A minibinder against a Cellulomonas terrae kinase

The starting design was a helical minibinder of 70 residues, modelled against a kinase from Cellulomonas terrae. Its third helix supplied the middle of the interface, flanked by the first and fourth helices and the chain ends.

Target sequence: MTVTRPTLFLTVGLPGTGKTTEARRIEVEEGALRLTKDEWVKALYGHANPPSATDVIEGRLIDIGLRALQLGVNVVIDFGLWSRDERSALRYAAGDLGAAVELRYLSLPPAEQRRRLDRRHAEEPHTTWRMSDAELAEWAAAISVPTPGELDGSEPVDGPPPGYATWDAWRAQRWPPSVG

Starting binder sequence: PENTLEDHAKMRDLARRFIAGEISAAELKAGLAGFTRPEDLQYHSIARRLIEAKAAGDEAAIEELKLYLI

Here is the predicted structure of the unmutated complex.
């Protein structure tokens, strides 16, 4: 019996650009397990994203997703994944399991992004705070926008950055497996 | 290289000391100079908001911001 090669889908983008809408579409249309980090953080904390809890939660969700790929199930990871190193680590891990990887980069004009973020804040004021225009500009400057070659898969996956012998070692530092 | 939990513990300590008046706003900002990754932008945002809340005497805002540092 042959199992279809699973795909890991990665949504990439700033808050307010429609990543979760795309992740929900992928879940339905591709039969994918959807791992939306903000839902887990909100369920566990009822607040905005505390950074240490977010890092551990993301790491737990990555392990769930990789196990689902091993079982032949499509997965969508909906975190944000602003850095090329984060994306390369996941491309490497999924590739090591024999899975395909597809990136979905989502962006919006700043005015539309602002409108969506303001609407979200008005609807859930205790779980978000209103970001200033300066903070939104900082976000836009911080994201490593995927290159066309990263998006279409023609670029080879990077090796791990200096100081790390493997992507597994890098992942353990970026997404700690537990608090201890 | 330090992991993200170690960075979080450093931020928590800096924030506690700033709220208690043990360090200045400038010392809080200086303590975050090594926080240069994109995911570290949250820490800089928290620091700015703590500085503003303390200057305004906004204790409710300070307590809300502490929840990000648990």
């Amino acid at each position: 019996m042959t199992v279809t090669r699973p795909t890991l889908f990665l949504t990439v983008g700033l808050p307010g650009t429609g990543k979760t809408t795309e992740a929900r579409r992928i879940e339905v249309e591709e039969g994918a397990l959807r791992l939306t980090k903000d839902e887990w953080v909100k369920a566990l904390y009822g607040h905005a994203n505390p950074p240490s809890a977010t890092d551990v939660i993301e790491g737990r969700l990555i392990d769930i997703g990789l196990r689902a790929l091993q079982l032949g199930v499509n997965v969508v990871i909906d975190f944000g994944l602003w850095s090329r190193d984060e994306r390369s680590a996941l491309r490497y891990a999924a590739g090591d399991l024999g899975a395909a990887v597809e990136l979905r980069y989502l962006s919006l004009p700043p005015a539309e992004q602002r409108r969506r973020l303001d609407r979200r804040h008005a609807e859930e004021p205790h779980t978000t705070w209103r970001m200033s225009d300066a903070e939104l500009a900082e976000w836009a400057a911080a994201i490593s926008v995927p290159t066309p070659g990263e998006l279409d898969g023609s670029e080879p996956v990077d090796g791990p950055p200096p100081g790390y012998a493997t992507w597994d070692a890098w992942r353990a530092q970026r997404w700690p497996p537990s608090v201890g | 290289p330090e992991n993200t939990l170690e960075d979080h513990a450093k931020m928590r300590d800096l924030a506690r000391r700033f709220i208690a008046g043990e360090i200045s706003a400038a010392e809080l900002k200086a303590g975050l100079a090594g926080f240069t990754r994109p995911e570290d932008l949250q820490y800089h945002s928290i620091a700015r908001r703590l500085i503003e809340a303390k200057a305004a005497g906004d204790e409710a805002a300070i307590e809300e911001l502490k929840l990000y540092l648990i």

Helix 3 lay against the target's Pro51, Trp129 and Trp139 and formed salt bridges with its Glu135 and Glu138. Helix 1 reached the target's Gln173 and Pro176, while helix 4 met the target loop around Ala48. Every structure and outcome here came from computational prediction, not from an assay.

1. Leu41Arg replaced a helix 3 leucine that rested against the target's Glu138, Trp139 and Ala142. Computed binding went down, and the mutant could not be placed reliably. This largely nonpolar patch probably suited leucine better than a charged side chain.

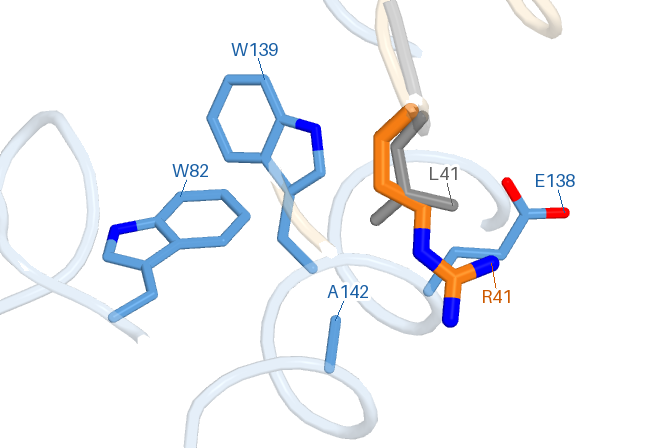
Leu41Arg beside the target's Trp82, Glu138, Trp139 and Ala142, with the old side chain gray, the new one orange and target residues blue. Throughout, dashed lines are the polar contacts of just the one model drawn; the text goes by what most predictions agree on, which may be fewer bonds.

2. Arg49Tyr changed a helix 3 arginine that lay against the target's Trp129, hydrogen-bonded to its Arg130 backbone and paired with its Glu135. Computed binding fell, leaving no dependable model of the complex. Tyrosine cannot form a salt bridge, which may explain the loss.

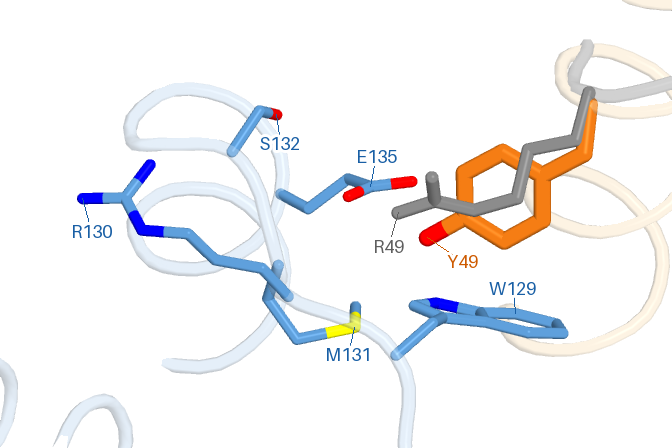
Arg49Tyr, laid onto the earlier pose, near the target's Trp129, Arg130 and Glu135.

3. Leu5Arg altered a helix 1 residue touching the target's Pro176. Computed binding went up sharply, and this became the best design so far. Arginine kept the proline contact, while the binder's Pro1 reached the target's Gly163 and its Glu2 and Thr4 gained backbone hydrogen bonds to the target's Tyr164 and Gln173, respectively. The benefit probably came from a better seated N-terminus.

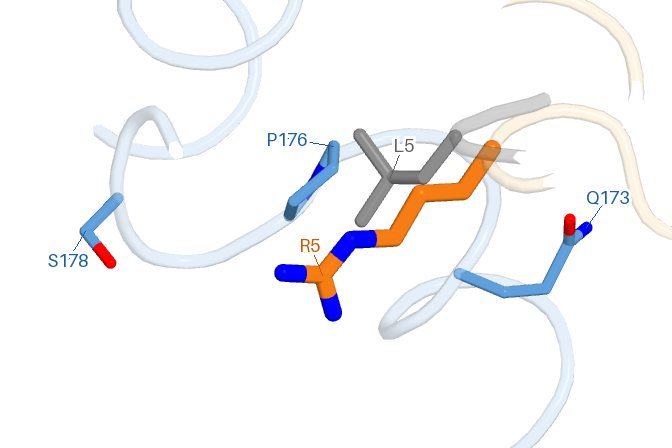
Leu5Arg, with the old binder laid onto the new pose, near the target's Gln173, Pro176 and Ser178.

4. With Arg5 carried forward, Ser45Tyr enlarged a small helix 3 residue next to the target's Trp129. Computed binding dropped steeply. The ring met the target's Met131 and Glu135 instead, and may have been too bulky for this central site.

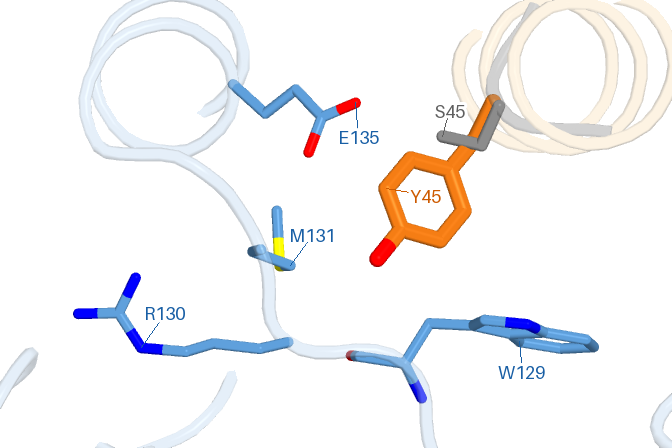
Ser45Tyr among the target's Trp129, Met131 and Glu135.

5. Ile46Arg + Leu67Trp changed a helix 3 isoleucine touching the target's Pro51 and Trp129, and a helix 4 leucine touching its Ala48. Computed binding went far down, with no trustworthy placement. A charge between nonpolar rings or added bulk at the loop could have been responsible, but the mutations were not separated.

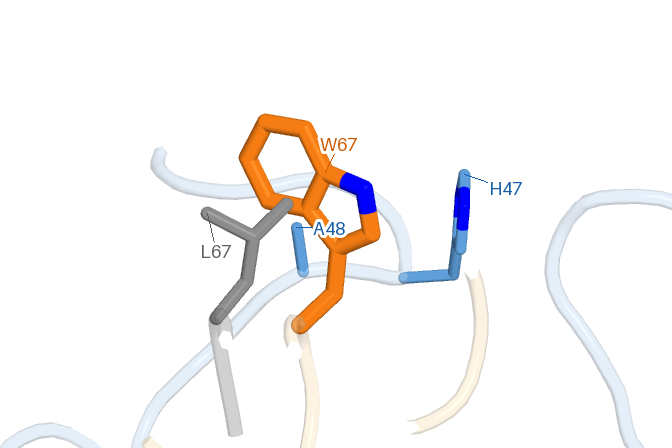
Leu67Trp beside the target's His47 and Ala48.

6. Ile70Leu swapped the binder's last residue, which contacted the target's Pro50 and made a backbone hydrogen bond to its Ser52. The result was a large fall in computed binding. Leucine only grazed those residues. Since the side chains are isomers, the fit seemed to depend on where they branch.

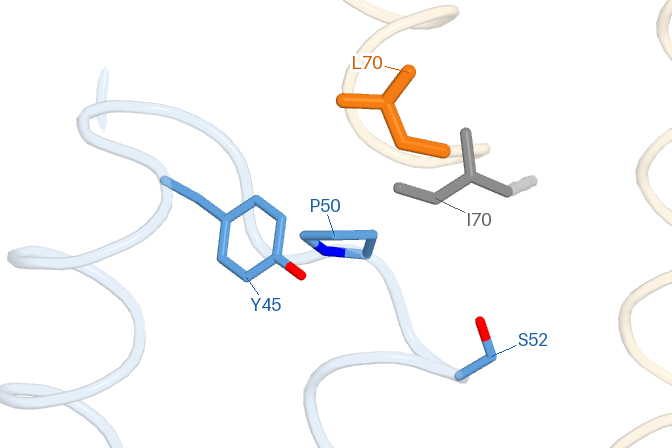
Ile70Leu near the target's Tyr45, Pro50 and Ser52.

7. Arg5Trp replaced the arginine lying against the target's Pro176. Computed binding went down sharply. Tryptophan spread over the target's Ser52, Pro176, Val179 and Gly180, but the N-terminal contacts that had arrived with arginine vanished. This supported the idea that position 5 mattered through the seating of its neighbours.

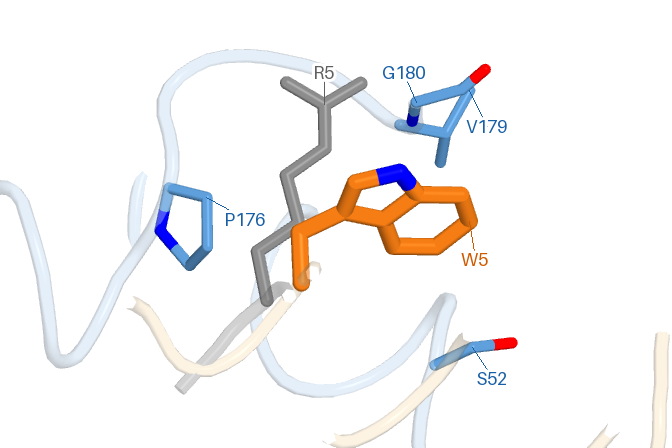
Arg5Trp, with the old binder laid onto the new pose, near the target's Ser52, Pro176, Val179 and Gly180.

8. His8Tyr changed a helix 1 histidine that only brushed the target's Asp55. Computed binding declined. Tyrosine hydrogen-bonded to that aspartate and touched the target's Pro51 and Ser52, while the binder's Pro1 left the target's Gly163. The local contacts did not explain the decline.

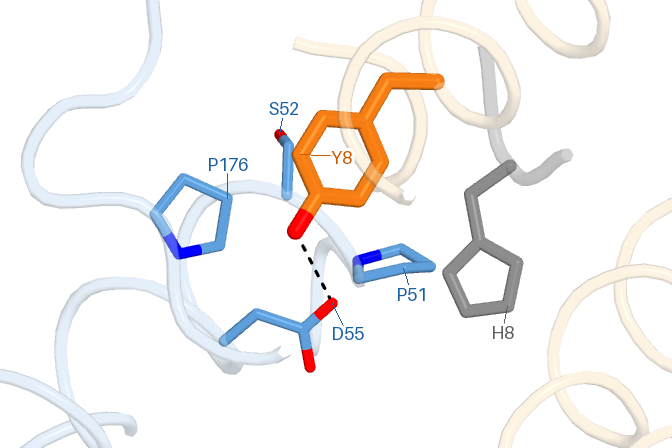
His8Tyr beside the target's Pro51, Ser52 and Asp55.

9. Tyr43Arg removed a helix 3 ring that rested on the target's Pro51. Computed binding fell a long way, although arginine formed a salt bridge with the target's Asp55. Aromatic rings fit well against proline, and an ion pair competing with water was probably a poor substitute.

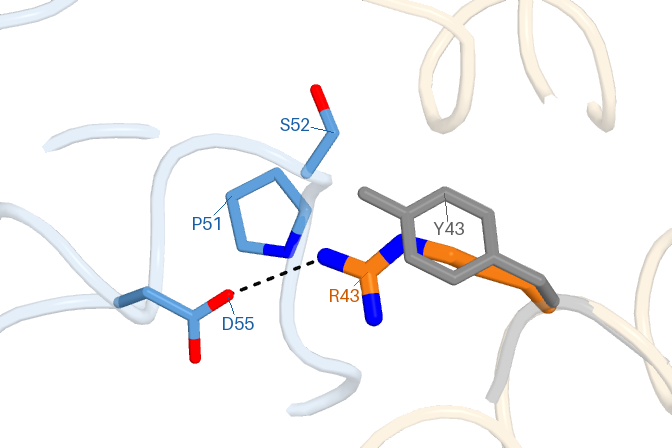
Tyr43Arg near the target's Pro51, Ser52 and Asp55.

10. Glu39Tyr + Glu64Arg replaced a helix 3 glutamate close to the target's like-charged Glu86, and a helix 4 glutamate that skimmed its His47. Computed binding went up, and both mutations were kept. Tyr39 settled against the target's Ser83, Glu86 and Arg174, and Arg64 reached its Trp129. Relief of repulsion and added packing were plausible causes, though neither mutation was tested alone.

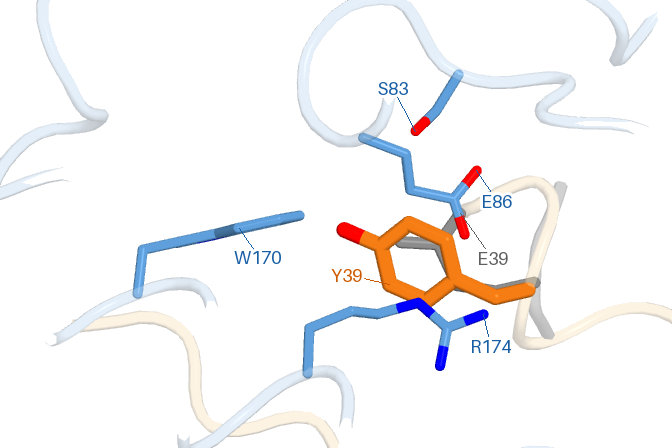
Glu39Tyr among the target's Ser83, Glu86, Trp170 and Arg174.

11. Tyr68His altered a helix 4 tyrosine that touched the target's Ala48 and Asn49 and hydrogen-bonded to its Trp129 and His47 backbone. Computed binding rose, making this the best design so far. Histidine lay against the target's Ala48, Asn49 and Trp129 and bonded to the Asn49 backbone, while the binder's Arg49 regained its bond to the target's Arg130. The smaller polar ring apparently suited this loop better.

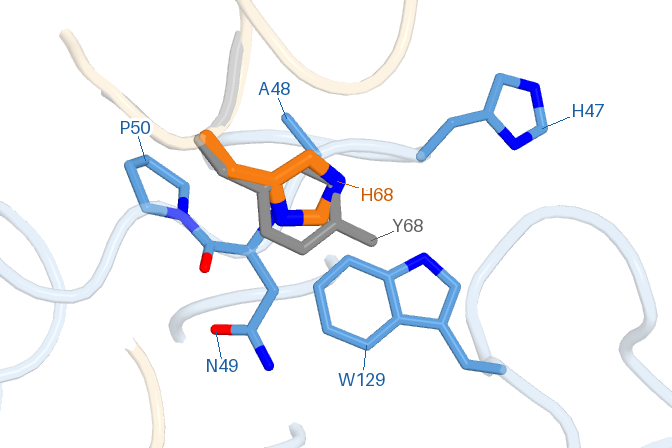
Tyr68His beside the target's His47, Ala48, Asn49 and Trp129.

12. With His68 retained, Tyr39Gln removed the ring contacting the target's Ser83, Glu86 and Arg174. Computed binding went down heavily. Of those partners, glutamine held only Arg174. Because glutamine is also neutral, tyrosine probably contributed packing beyond simply removing a negative charge.

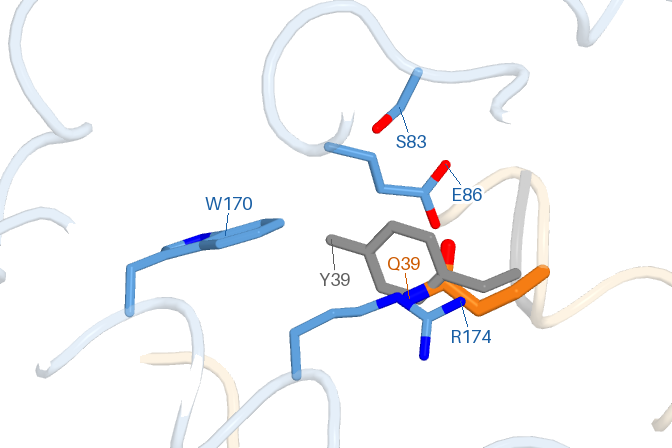
Tyr39Gln among the target's Ser83, Glu86, Trp170 and Arg174.

13. Ser45Met replaced the serine, which by now hydrogen-bonded to the target's Glu135. Computed binding decreased. Methionine touched the target's Trp129, Met131 and Trp139 but gave up that bond. Together with Ser45Tyr, this suggested a preference for a small polar residue.

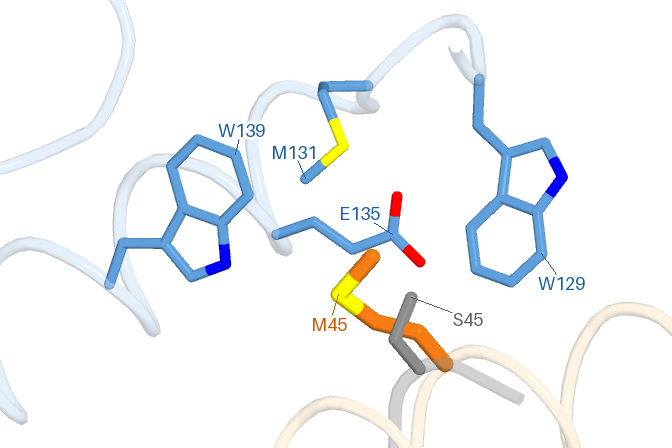
Ser45Met near the target's Trp129, Met131, Glu135 and Trp139.

14. Glu2Tyr + Leu65Ala changed an N-terminal glutamate that hydrogen-bonded to the target's Trp170 and touched its Gln173, and a helix 4 leucine against its Trp129. A steep drop in computed binding followed. Tyr2 kept a backbone bond to the target's Tyr164 and leaned on that ring but lost Trp170, and Ala65 scarcely reached Trp129. Either loss could have mattered.

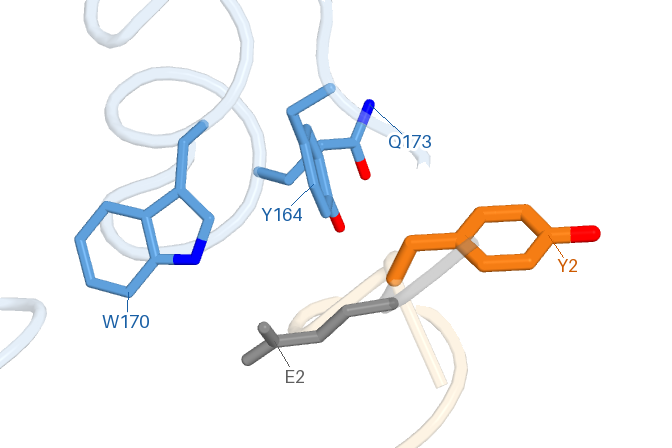
Glu2Tyr beside the target's Tyr164, Trp170 and Gln173.

15. Leu41Asn + Leu67Met replaced one leucine nestled among the target's Trp82, Trp139 and Ala142, and another in marginal contact with its Ala48 and Pro50. Computed binding went far down. The binder sat differently, with Asn41 just brushing the target's Val179 and Met67 finding no lasting partner. Losing the nonpolar anchor at 41 would agree with Leu41Arg, though Met67 could have contributed.

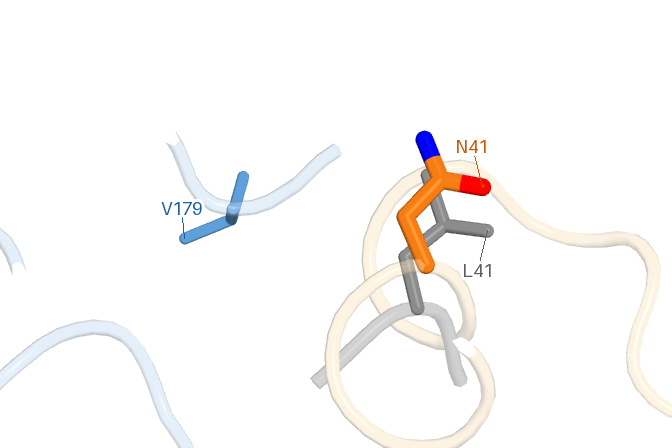
Leu41Asn, with the old binder laid onto the new pose, near the target's Val179.

16. Pro1Phe + Thr4Tyr changed the proline touching the target's Gly163 and Tyr164, and the helix 1 threonine hydrogen-bonded to its Gln173. Computed binding fell sharply, and no reliable arrangement emerged. One or both rings may have disrupted the fit of the N-terminus.

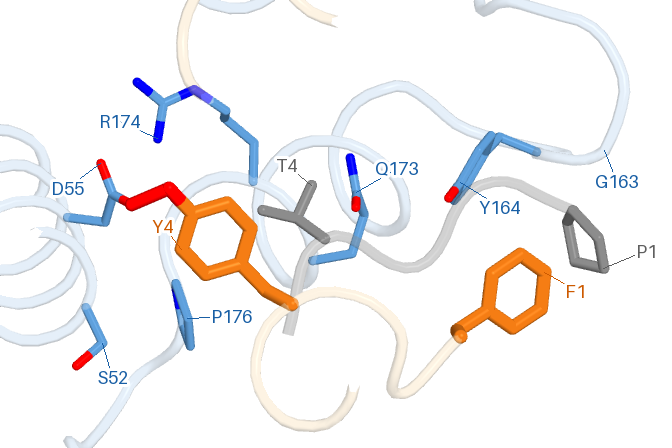
Pro1Phe + Thr4Tyr near the target's Gly163, Tyr164, Gln173 and Arg174.

17. Glu2Lys reversed the charge of the glutamate that contacted the target's Trp170 and Gln173 and sat near its Asp85. Computed binding went down by a wide margin. Lysine kept only the backbone bond to the target's Tyr164. Glutamate's hydrogen bond and packing at Trp170, also lost with tyrosine, probably outweighed any repulsion from the aspartate.

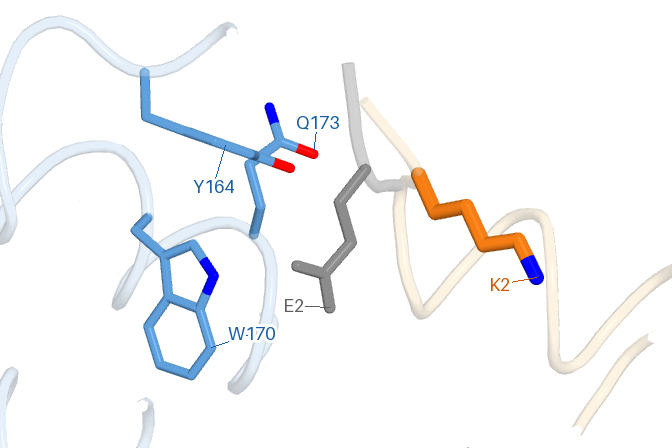
Glu2Lys beside the target's Tyr164, Trp170 and Gln173.

The best design overall was mutant 11, carrying Leu5Arg + Glu39Tyr + Glu64Arg + Tyr68His. Its computed binding was far above that of the start, and its interface was predicted with confidence.

Final binder sequence: PENTREDHAKMRDLARRFIAGEISAAELKAGLAGFTRPYDLQYHSIARRLIEAKAAGDEAAIERLKLHLI

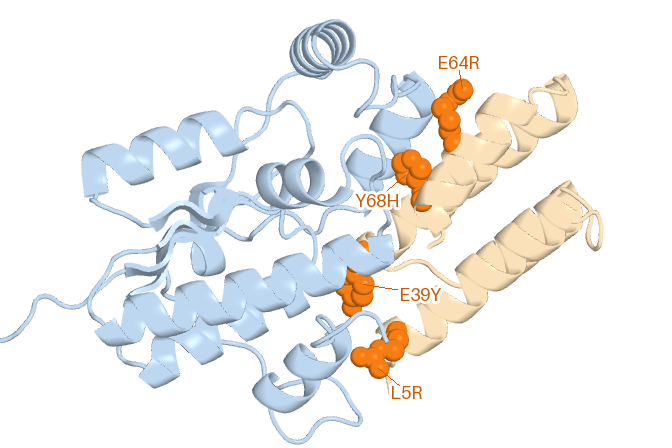
The whole final complex, with the target pale blue, the binder pale orange and the side chains that differ from the start as orange spheres.

Along the binder's helix 3, the predictions favored aromatic rings at 39 and 43, nonpolar leucine at 41, small polar serine at 45 and arginine at 49 facing the target's Glu135. The binder's Ile46 and Leu65 covered the target's Trp129, though each was changed only in a pair, and the salt-bridging Arg48 was never varied. Toward the binder's ends, the predictions favored glutamate at 2, arginine at 5, histidine at 68 and isoleucine at 70, with Pro1 and Thr4 left in place. The value of Arg64 remained uncertain, since its contact with the target's Trp129 did not persist. The changes to avoid, by these predictions, were bulk at 45, polar or charged residues at 41, loss of the rings at 39 and 43, and large side chains that gained local contacts while unseating the N-terminus.